Q: The target is the flagellar protein FliT from Paenibacillus: MAQTYQQYVQGWVDDYLDLYNFAAQLGDTHWQQEIMHTLKNKDQHVQSLLQQQLWQLFDSVNRKMLELFEQMRATQNQAEKETIREQVWELKLIRVEIVRKINAQDYYAAGI

The starting design is an 86-residue minibinder: MSIIEILERLLAGLRSGRMSVDEVLHILRALAAAGVGPPEEMRDALEVFEYEREVFPDRDPEEDREDAITLLRSMIYNAKAEAAAQ

Co-folded model of the target and the binder:
């Protein structure tokens, strides 16, 4: 499994939480506000990048499926048609998983 | 009315049950033919969806509806991304 959304966010958040705690020890309220603003922007930026990547991957799978469908229409070989149909089916399953990841990310973003 | 607003109304109609998948597809084909929005991406996505219905004709009607919802969500995302790049 490739790196998850939580792994990306956790790395950024841990670094800035350490700085936030240090600013609190100093009593520097202005610096605490700057760190919190940066944390919000970084979390939103990571969510935006992950959503962009997931929709781009969705589109890439659709483009590959279109190529395969056009190959299926062009061939007279029934065995080749069945092989392409199986490949399209596997891409459909991958596309289902991409949508599940998009929906999970949308739920996380709405919860924040 | 912008293409984003049109697509969002189609999505709401499909989710509420006021529109069928076939009614949504009919409108999307008309929009693509008229060159409204990002026409190449819209045509490609519609073509994939229609090929899927042809190649896998025994689809559950609810799966068909969910796939159409996902199609519209993809189109809305791409339209918003294009508008933000202007």
């Amino acid at each position: 499994m490739a790196q998850t959304y939580q792994q990306y966010v956790q790395g950024w958040v841990d670094d800035y939480l350490d700085l936030y705690n240090f600013a609190a020890q100093l009593g520097d309220t202005h610096w605490q506000q700057e760190i919190m603003h940066t944390l919000k922007n970084k979390d939103q930026h990571v969510q935006s990048l992950l959503q962009q990547q997931l929709w781009q991957l969705f589109d890439s799978v659709n483009r590959k499926m279109l190529e395969l469908f056009e190959q299926m229409r062009a061939t007279q070989n029934q065995a080749e048609k069945e092989t392409i149909r199986e490949q399209v089916w596997e891409l459909k399953l991958i596309r289902v998983e991409i949508v599940r990841k998009i929906n999970a990310q949308d739920y996380y973003a709405a919860g924040i | 009315m912008s293409i984003i607003e049109i697509l969002e109304r189609l999505l709401a109609g499909l989710r509420s049950g006021r529109m069928s998948v076939d009614e949504v597809l009919h409108i999307l084909r008309a929009l693509a033919a008229a060159g409204v929005g990002p026409p190449e991406e819209m045509r490609d996505a519609l073509e994939v969806f229609e090929y899927e219905r042809e190649v896998f004709p025994d689809r559950d009607p609810e799966e068909d509806r969910e796939d159409a919802i996902t199609l519209l969500r993809s189109m809305i995302y791409n339209a918003k991304a294009e508008a933000a790049a202007q």

Where do they meet?

A: Binder helix 3 and the following loop lie along a helical target surface that includes M65, L66, F69 and W89, bordered by positive R73, R85, K92 and R95. Binder helix 4 covers target W55 and F58, near D59, N103 and D106. These structures are computed, so every effect on binding is a prediction rather than a measurement. Each trial makes substitutions in the reference, the best binder so far.

Q: What do Y51→F, E63→R and R73→K do in trial 1?

A: The modelled interaction gets weaker, so the starting design remains the reference. Binder F51 keeps its packing but has no hydroxyl to hydrogen-bond with target R73, and position 63 loses its faint contact with target K92. Binder K73 preserves the arginine's contacts, which suggests the cost lies elsewhere.

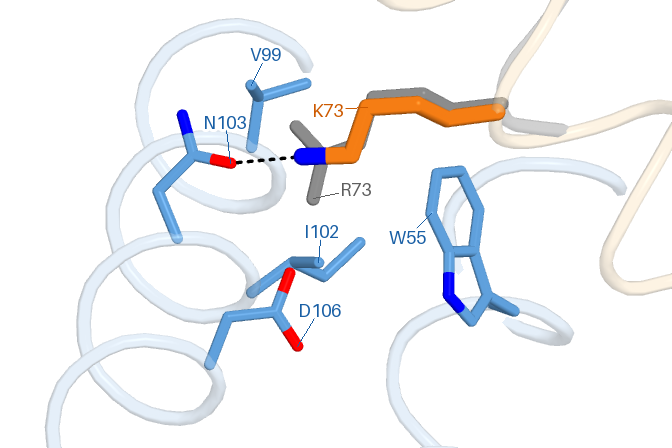
Binder R73→K near target W55, N103 and D106, with the old side chain gray, the new one orange and target residues blue. Only one of the repeated predictions is pictured each time, with dashes for its possible hydrogen bonds; only those that persist from model to model count as bonds in the text.

Q: Trial 2 combines E41→P, R73→K and N78→H. What happens?

A: The modelled interaction strengthens, and this becomes the reference. Binder K73 still pairs with target D106, H78 inherits the hydrogen bond to target D59, and P41 grazes D59. Binder T70 gains packing on target V99, while S74 loses its bond to D59. These small shifts don't clearly explain the gain.

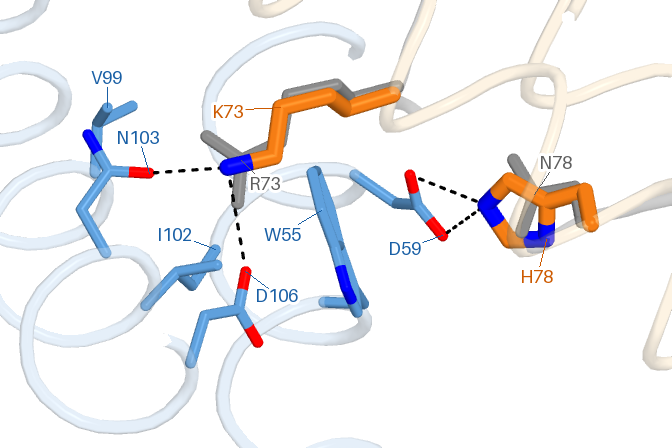
Binder R73→K and N78→H beside target W55, D59, N103 and D106.

Q: And E54→S, F56→K and S74→K in trial 3?

A: The predicted interaction is far weaker, with no reliable pose. In the reference, binder F56 nestles among target R85, V88, W89 and K92, E54 pairs with target R73, and S74 sits against target W55 and F58. Lysines may suit neither greasy patch, but the three effects cannot be separated.

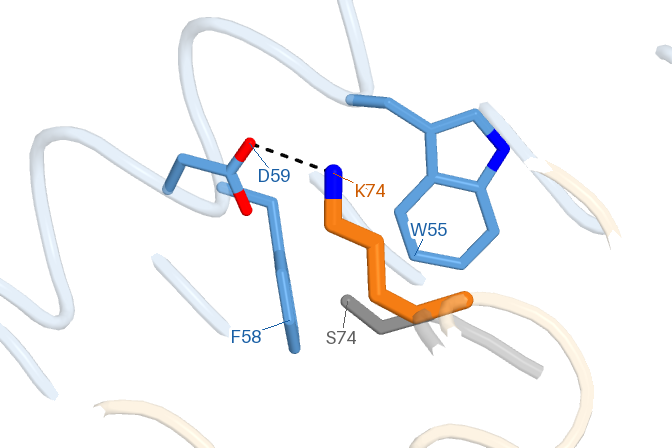
Binder S74→K beside target W55, F58 and D59.

Q: What about trial 4, with V48→G, F56→Q and Y77→I?

A: The modelled interaction weakens greatly. The binder shifts: G48 only brushes the target where valine packed on N62, M65 and L66, Q56 moves to target M72, and I77 leaves target W55 for V99 and N103. Losing so much nonpolar contact plausibly unseats it.

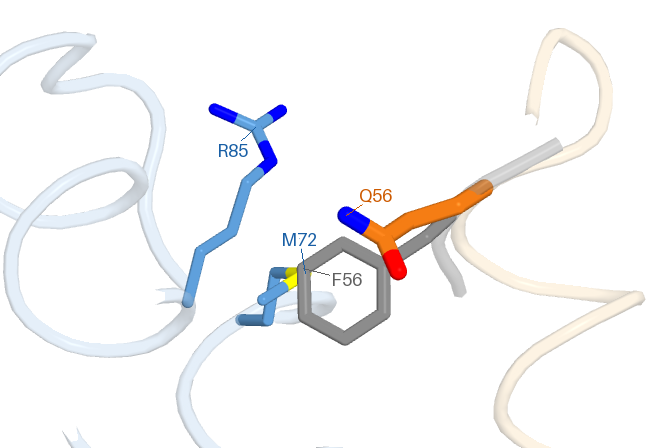
Binder F56→Q near target M72 and R85, with the old binder overlaid on the new pose.

Q: How does trial 5 fare with P41→F, V55→E and Y77→L?

A: It gives a weaker modelled interaction. Binder F41 packs on target D59, E55 forms a salt bridge with target R85, and L77 stays on target W55. However, E55 also puts charge against nonpolar target F69 and M72, which may outweigh the new pairing.

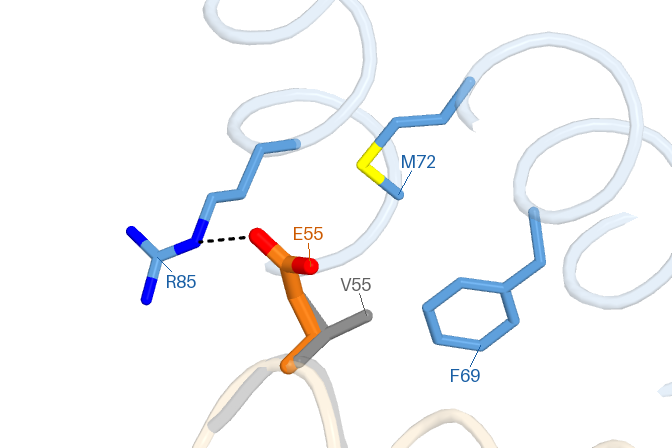
Binder V55→E beside target F69, M72 and R85.

Q: Trial 6 brings Y51→F, E54→R and K73→R. The result?

A: The modelled interaction gets weaker. Binder R73 matches the lysine's contacts, but F51 loses target L66, and R54 gives up the salt bridge to target R73. Reversing a charge beside that arginine is a plausible cost.

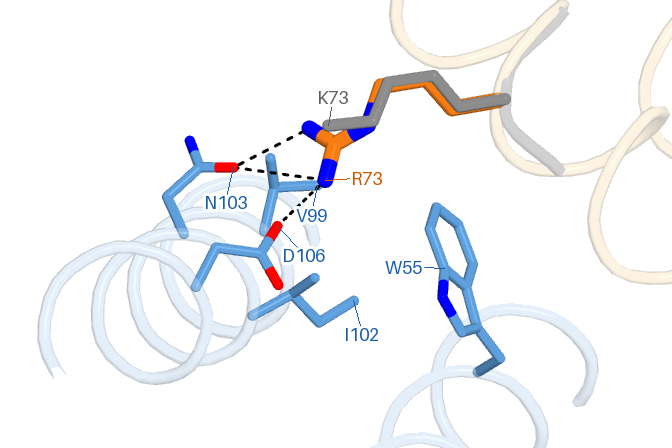
Binder K73→R beside target W55, N103 and D106.

Q: What follows from P41→A, S74→H and Y77→H in trial 7?

A: The predicted interaction weakens. Both histidines keep their packing on target W55, binder H74 adds a hydrogen bond to target D59, and A41 loses only a glancing contact. The contacts offer no clear reason.

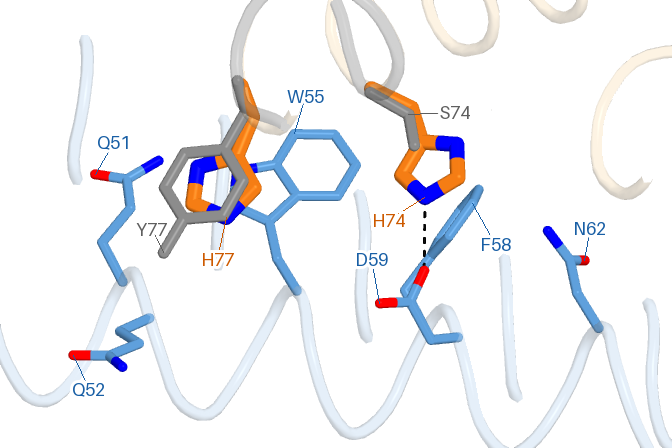
Binder S74→H and Y77→H near target W55, F58 and D59.

Q: And trial 8, with D44→N, Y51→D and Y77→F?

A: The modelled interaction is about the same, so the reference stays. Binder D51 trades packing on target L66 and R73 for a salt bridge with that arginine, perhaps an even exchange. Binder N44 still touches target L66, and F77 covers target W55 while reaching Q52.

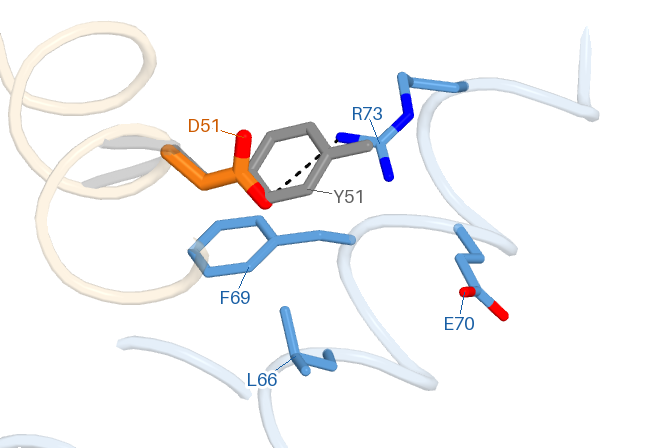
Binder Y51→D beside target L66, F69 and R73.

Q: What do P41→N, A45→S and Y51→A do in trial 9?

A: They leave the modelled interaction essentially unchanged. Binder positions 41 and 45 remain marginal. A51 keeps only target F69, while binder E47 picks up target L66. The tyrosine ring appears dispensable here despite its broad contact.

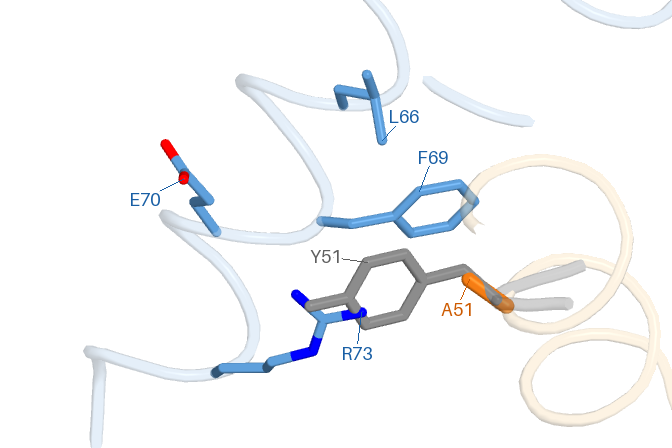
Binder Y51→A beside target L66, F69 and R73.

Q: Trial 10 has V48→H, E63→Y and T70→Y. How does it go?

A: The modelled interaction becomes much weaker. Binder H48 hydrogen-bonds to target R95 but loses N62 and L66, and Y63 replaces a salt bridge to target K92 with packing. Binder Y70 adds a bond to target N103. The new bonds apparently cannot repay the lost fit and charge pairing.

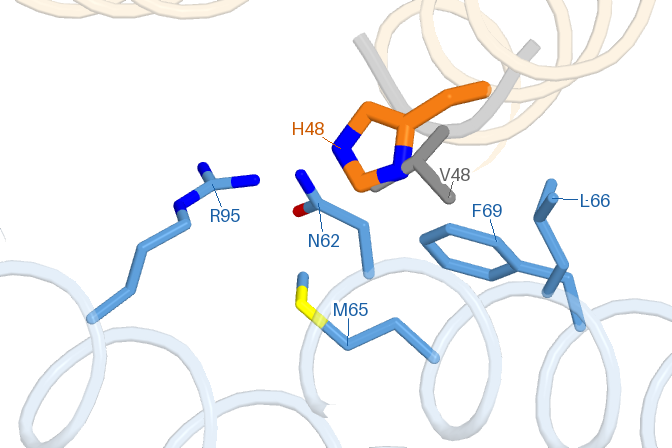
Binder V48→H among target N62, M65, L66 and R95.

Q: What about P41→R, D44→Y and V48→Y in trial 11?

A: A weaker interaction is predicted. Binder R41 stays peripheral, Y44 bonds to the target backbone at D59 and R63, and Y48 reaches target F58 and bonds to N62 but loses M65. A large ring may fit that spot less well than valine.

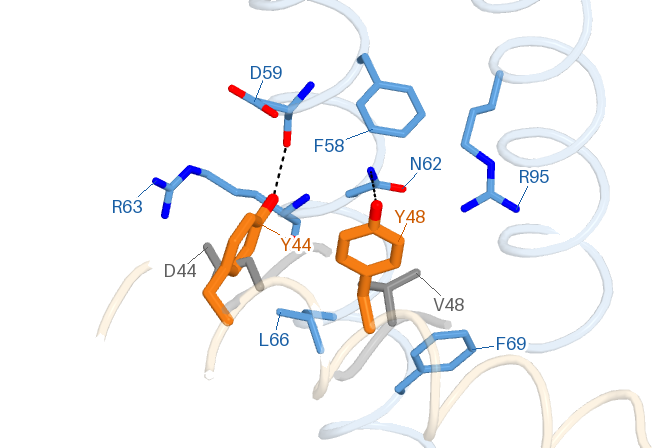
Binder V48→Y and D44→Y near target F58, N62, R63 and L66.

Q: And V48→D, Y51→I and Y77→M in trial 12?

A: The modelled interaction is far weaker, and the pose changes. Binder D48 lies against target L66 and F69, I51 keeps only F69, and M77 leaves target W55. Burying a carboxylate against nonpolar residues is probably costly, though it is not tested alone.

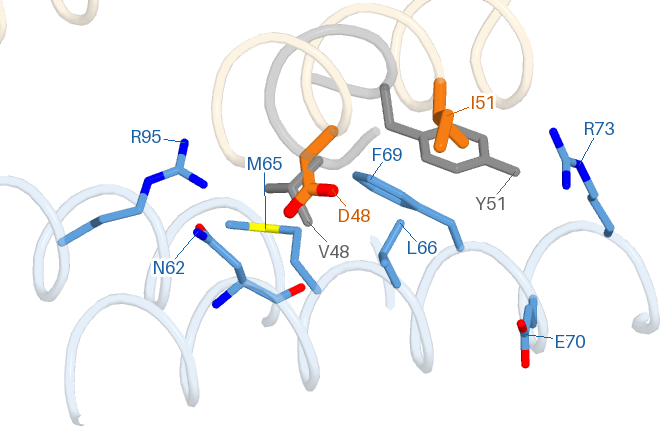
Binder V48→D and Y51→I near target M65, L66 and F69.

Q: Trial 13 makes D44→E, E47→A and K73→N. What comes of it?

A: The modelled interaction holds roughly level. Binder N73 loses the links to target N103 and D106. Meanwhile, binder E44 pairs with target R63, and A47 removes a negative charge near target E70, so gains and losses may cancel.

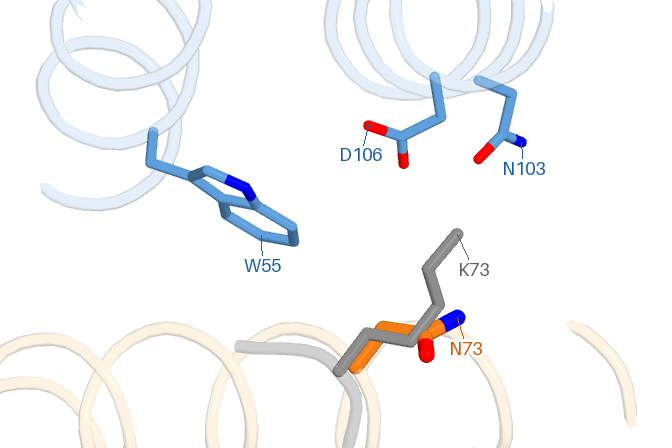
Binder K73→N beside target W55, N103 and D106.

Q: What happens with I3→V, D44→F and E47→Q in trial 14?

A: The modelled interaction gets stronger, making this the new reference. Binder F44 packs on target R63 as well as L66. Binder Q47 sheds the charge near target E70 and packs on L66, while binder Y51 gains a hydrogen bond to E70. V3 makes no lasting target contact. Better packing and less repulsion may both contribute.

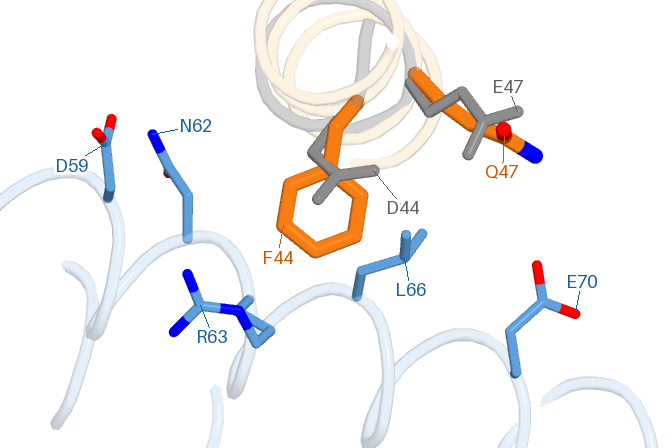
Binder D44→F and E47→Q beside target R63, L66 and E70.

Q: How about Y51→H, V55→I and Y77→D in trial 15?

A: The predicted interaction weakens sharply. Binder H51 bonds to target R73 but loses L66 and E70, and I55 keeps most of valine's contacts. Binder D77 sets a charge against target W55, likely a poor substitute for an aromatic ring.

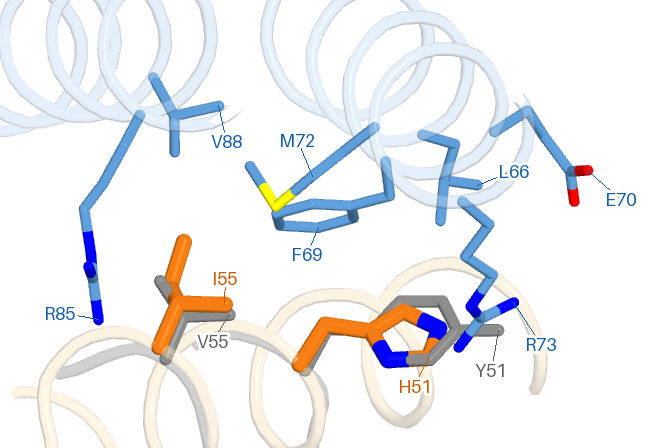
Binder Y51→H and V55→I near target F69, M72, R73 and R85.

Q: And trial 16, with Y51→D, D64→E and Y77→F?

A: The modelled interaction hardly moves. Binder D51 gives up target L66 and E70 but again pairs with target R73, F77 covers target Q52 and W55, and E64 has no stable contact. Position 77 seems not to need its hydroxyl.

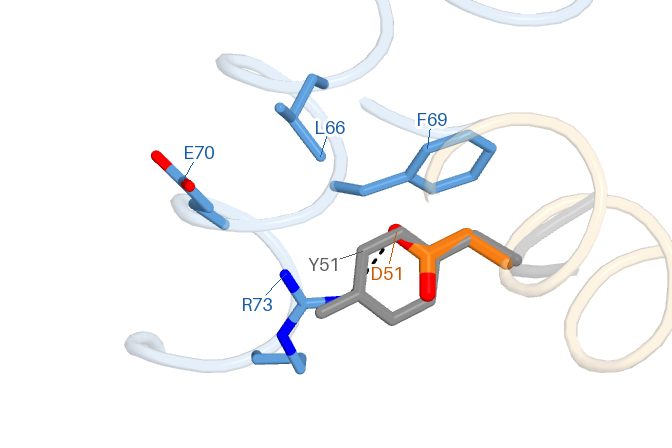
Binder Y51→D beside target F69, E70 and R73.

Q: What do E52→K, V55→A and F56→H do in trial 17?

A: They make the modelled interaction far weaker, and no dependable pose emerges. In the reference, binder E52 pairs with target K92 and R95, which lysine would be expected to repel. The other two substitutions reduce the nonpolar surface offered to target F69, M72, V88 and W89.

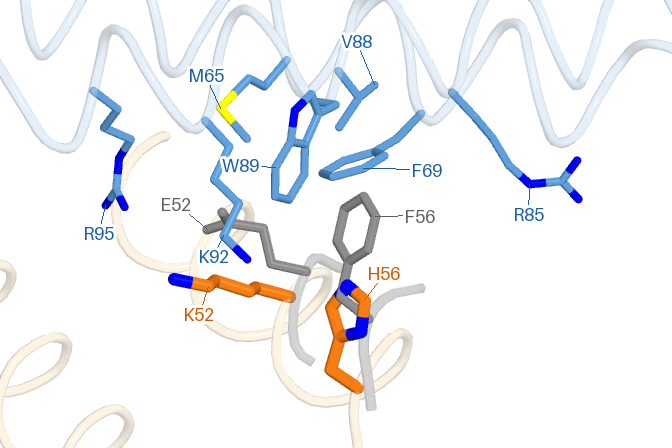
Binder E52→K and F56→H near target W89, K92 and R95.

Q: Trial 18 combines H26→D, R59→E and Y77→F. The outcome?

A: The modelled interaction stays much the same. Binder E59 turns a like-charge approach to target K92 into a salt bridge, F77 again reaches target Q52, and D26 has no regular contact. The charge pair may be too exposed to add much.

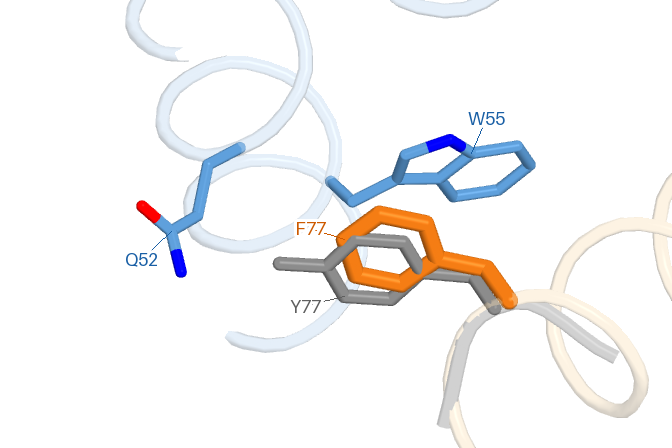
Binder Y77→F beside target Q52 and W55.

Q: And R9→S, F44→N and K73→R in trial 19?

A: There is little change in the modelled interaction, and the reference stands. Binder N44 keeps target L66 but loses R63, binder R73 reproduces the lysine's contacts, and S9 makes no steady contact. This cautions against crediting F44 alone for the earlier gain.

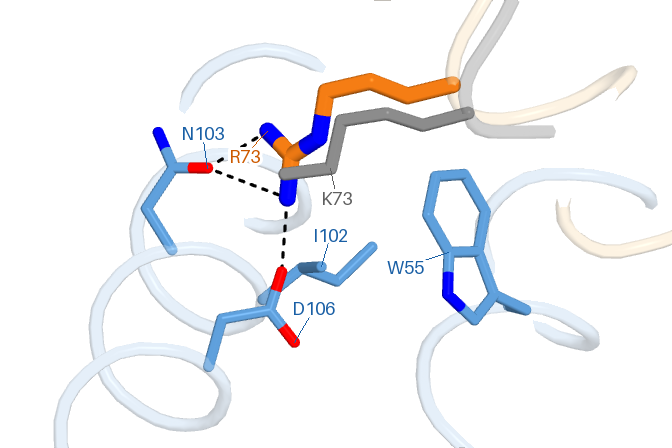
Binder K73→R beside target W55, N103 and D106.

Q: Which design is best overall?

A: The one from trial 14, predicted to interact more strongly than the start, with a confidently modelled interface. It carries E41→P, R73→K and N78→H, plus I3→V, D44→F and E47→Q: MSVIEILERLLAGLRSGRMSVDEVLHILRALAAAGVGPPEPMRFALQVFEYEREVFPDRDPEEDREDAITLLKSMIYHAKAEAAAQ

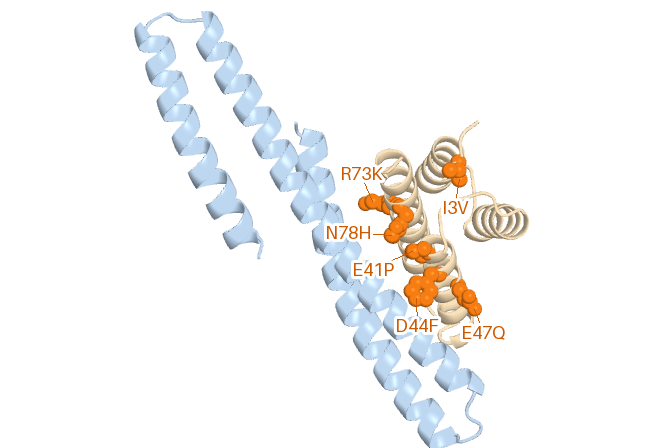
The final complex, with the target pale blue, the binder pale orange and side chains that differ from the start as orange spheres.

Q: What does this target want from a binder?

A: The predictions favor compact, nonpolar V48 against target M65 and L66, F56 against target V88 and W89, and a phenylalanine or tyrosine at binder position 77 over target W55. Every trial departing from these weakens the modelled interaction, although substitutions always come in groups. The same holds for binder V55 on target F69 and M72, small S74 on target W55, and acidic E52, E54 and E63 facing the target's positive residues.

Near target L66 and E70, the predictions favor binder F44 together with neutral Q47. Binder position 73 accepts lysine or arginine opposite target D106, and H78 can bond to target D59. Binder position 51 tolerates aspartate or alanine, although designs with phenylalanine, histidine or isoleucine there do worse.

The predictions argue against charges on the nonpolar patches, positive residues facing target K92 and R95 from position 52, and trading close packing for extra hydrogen bonds.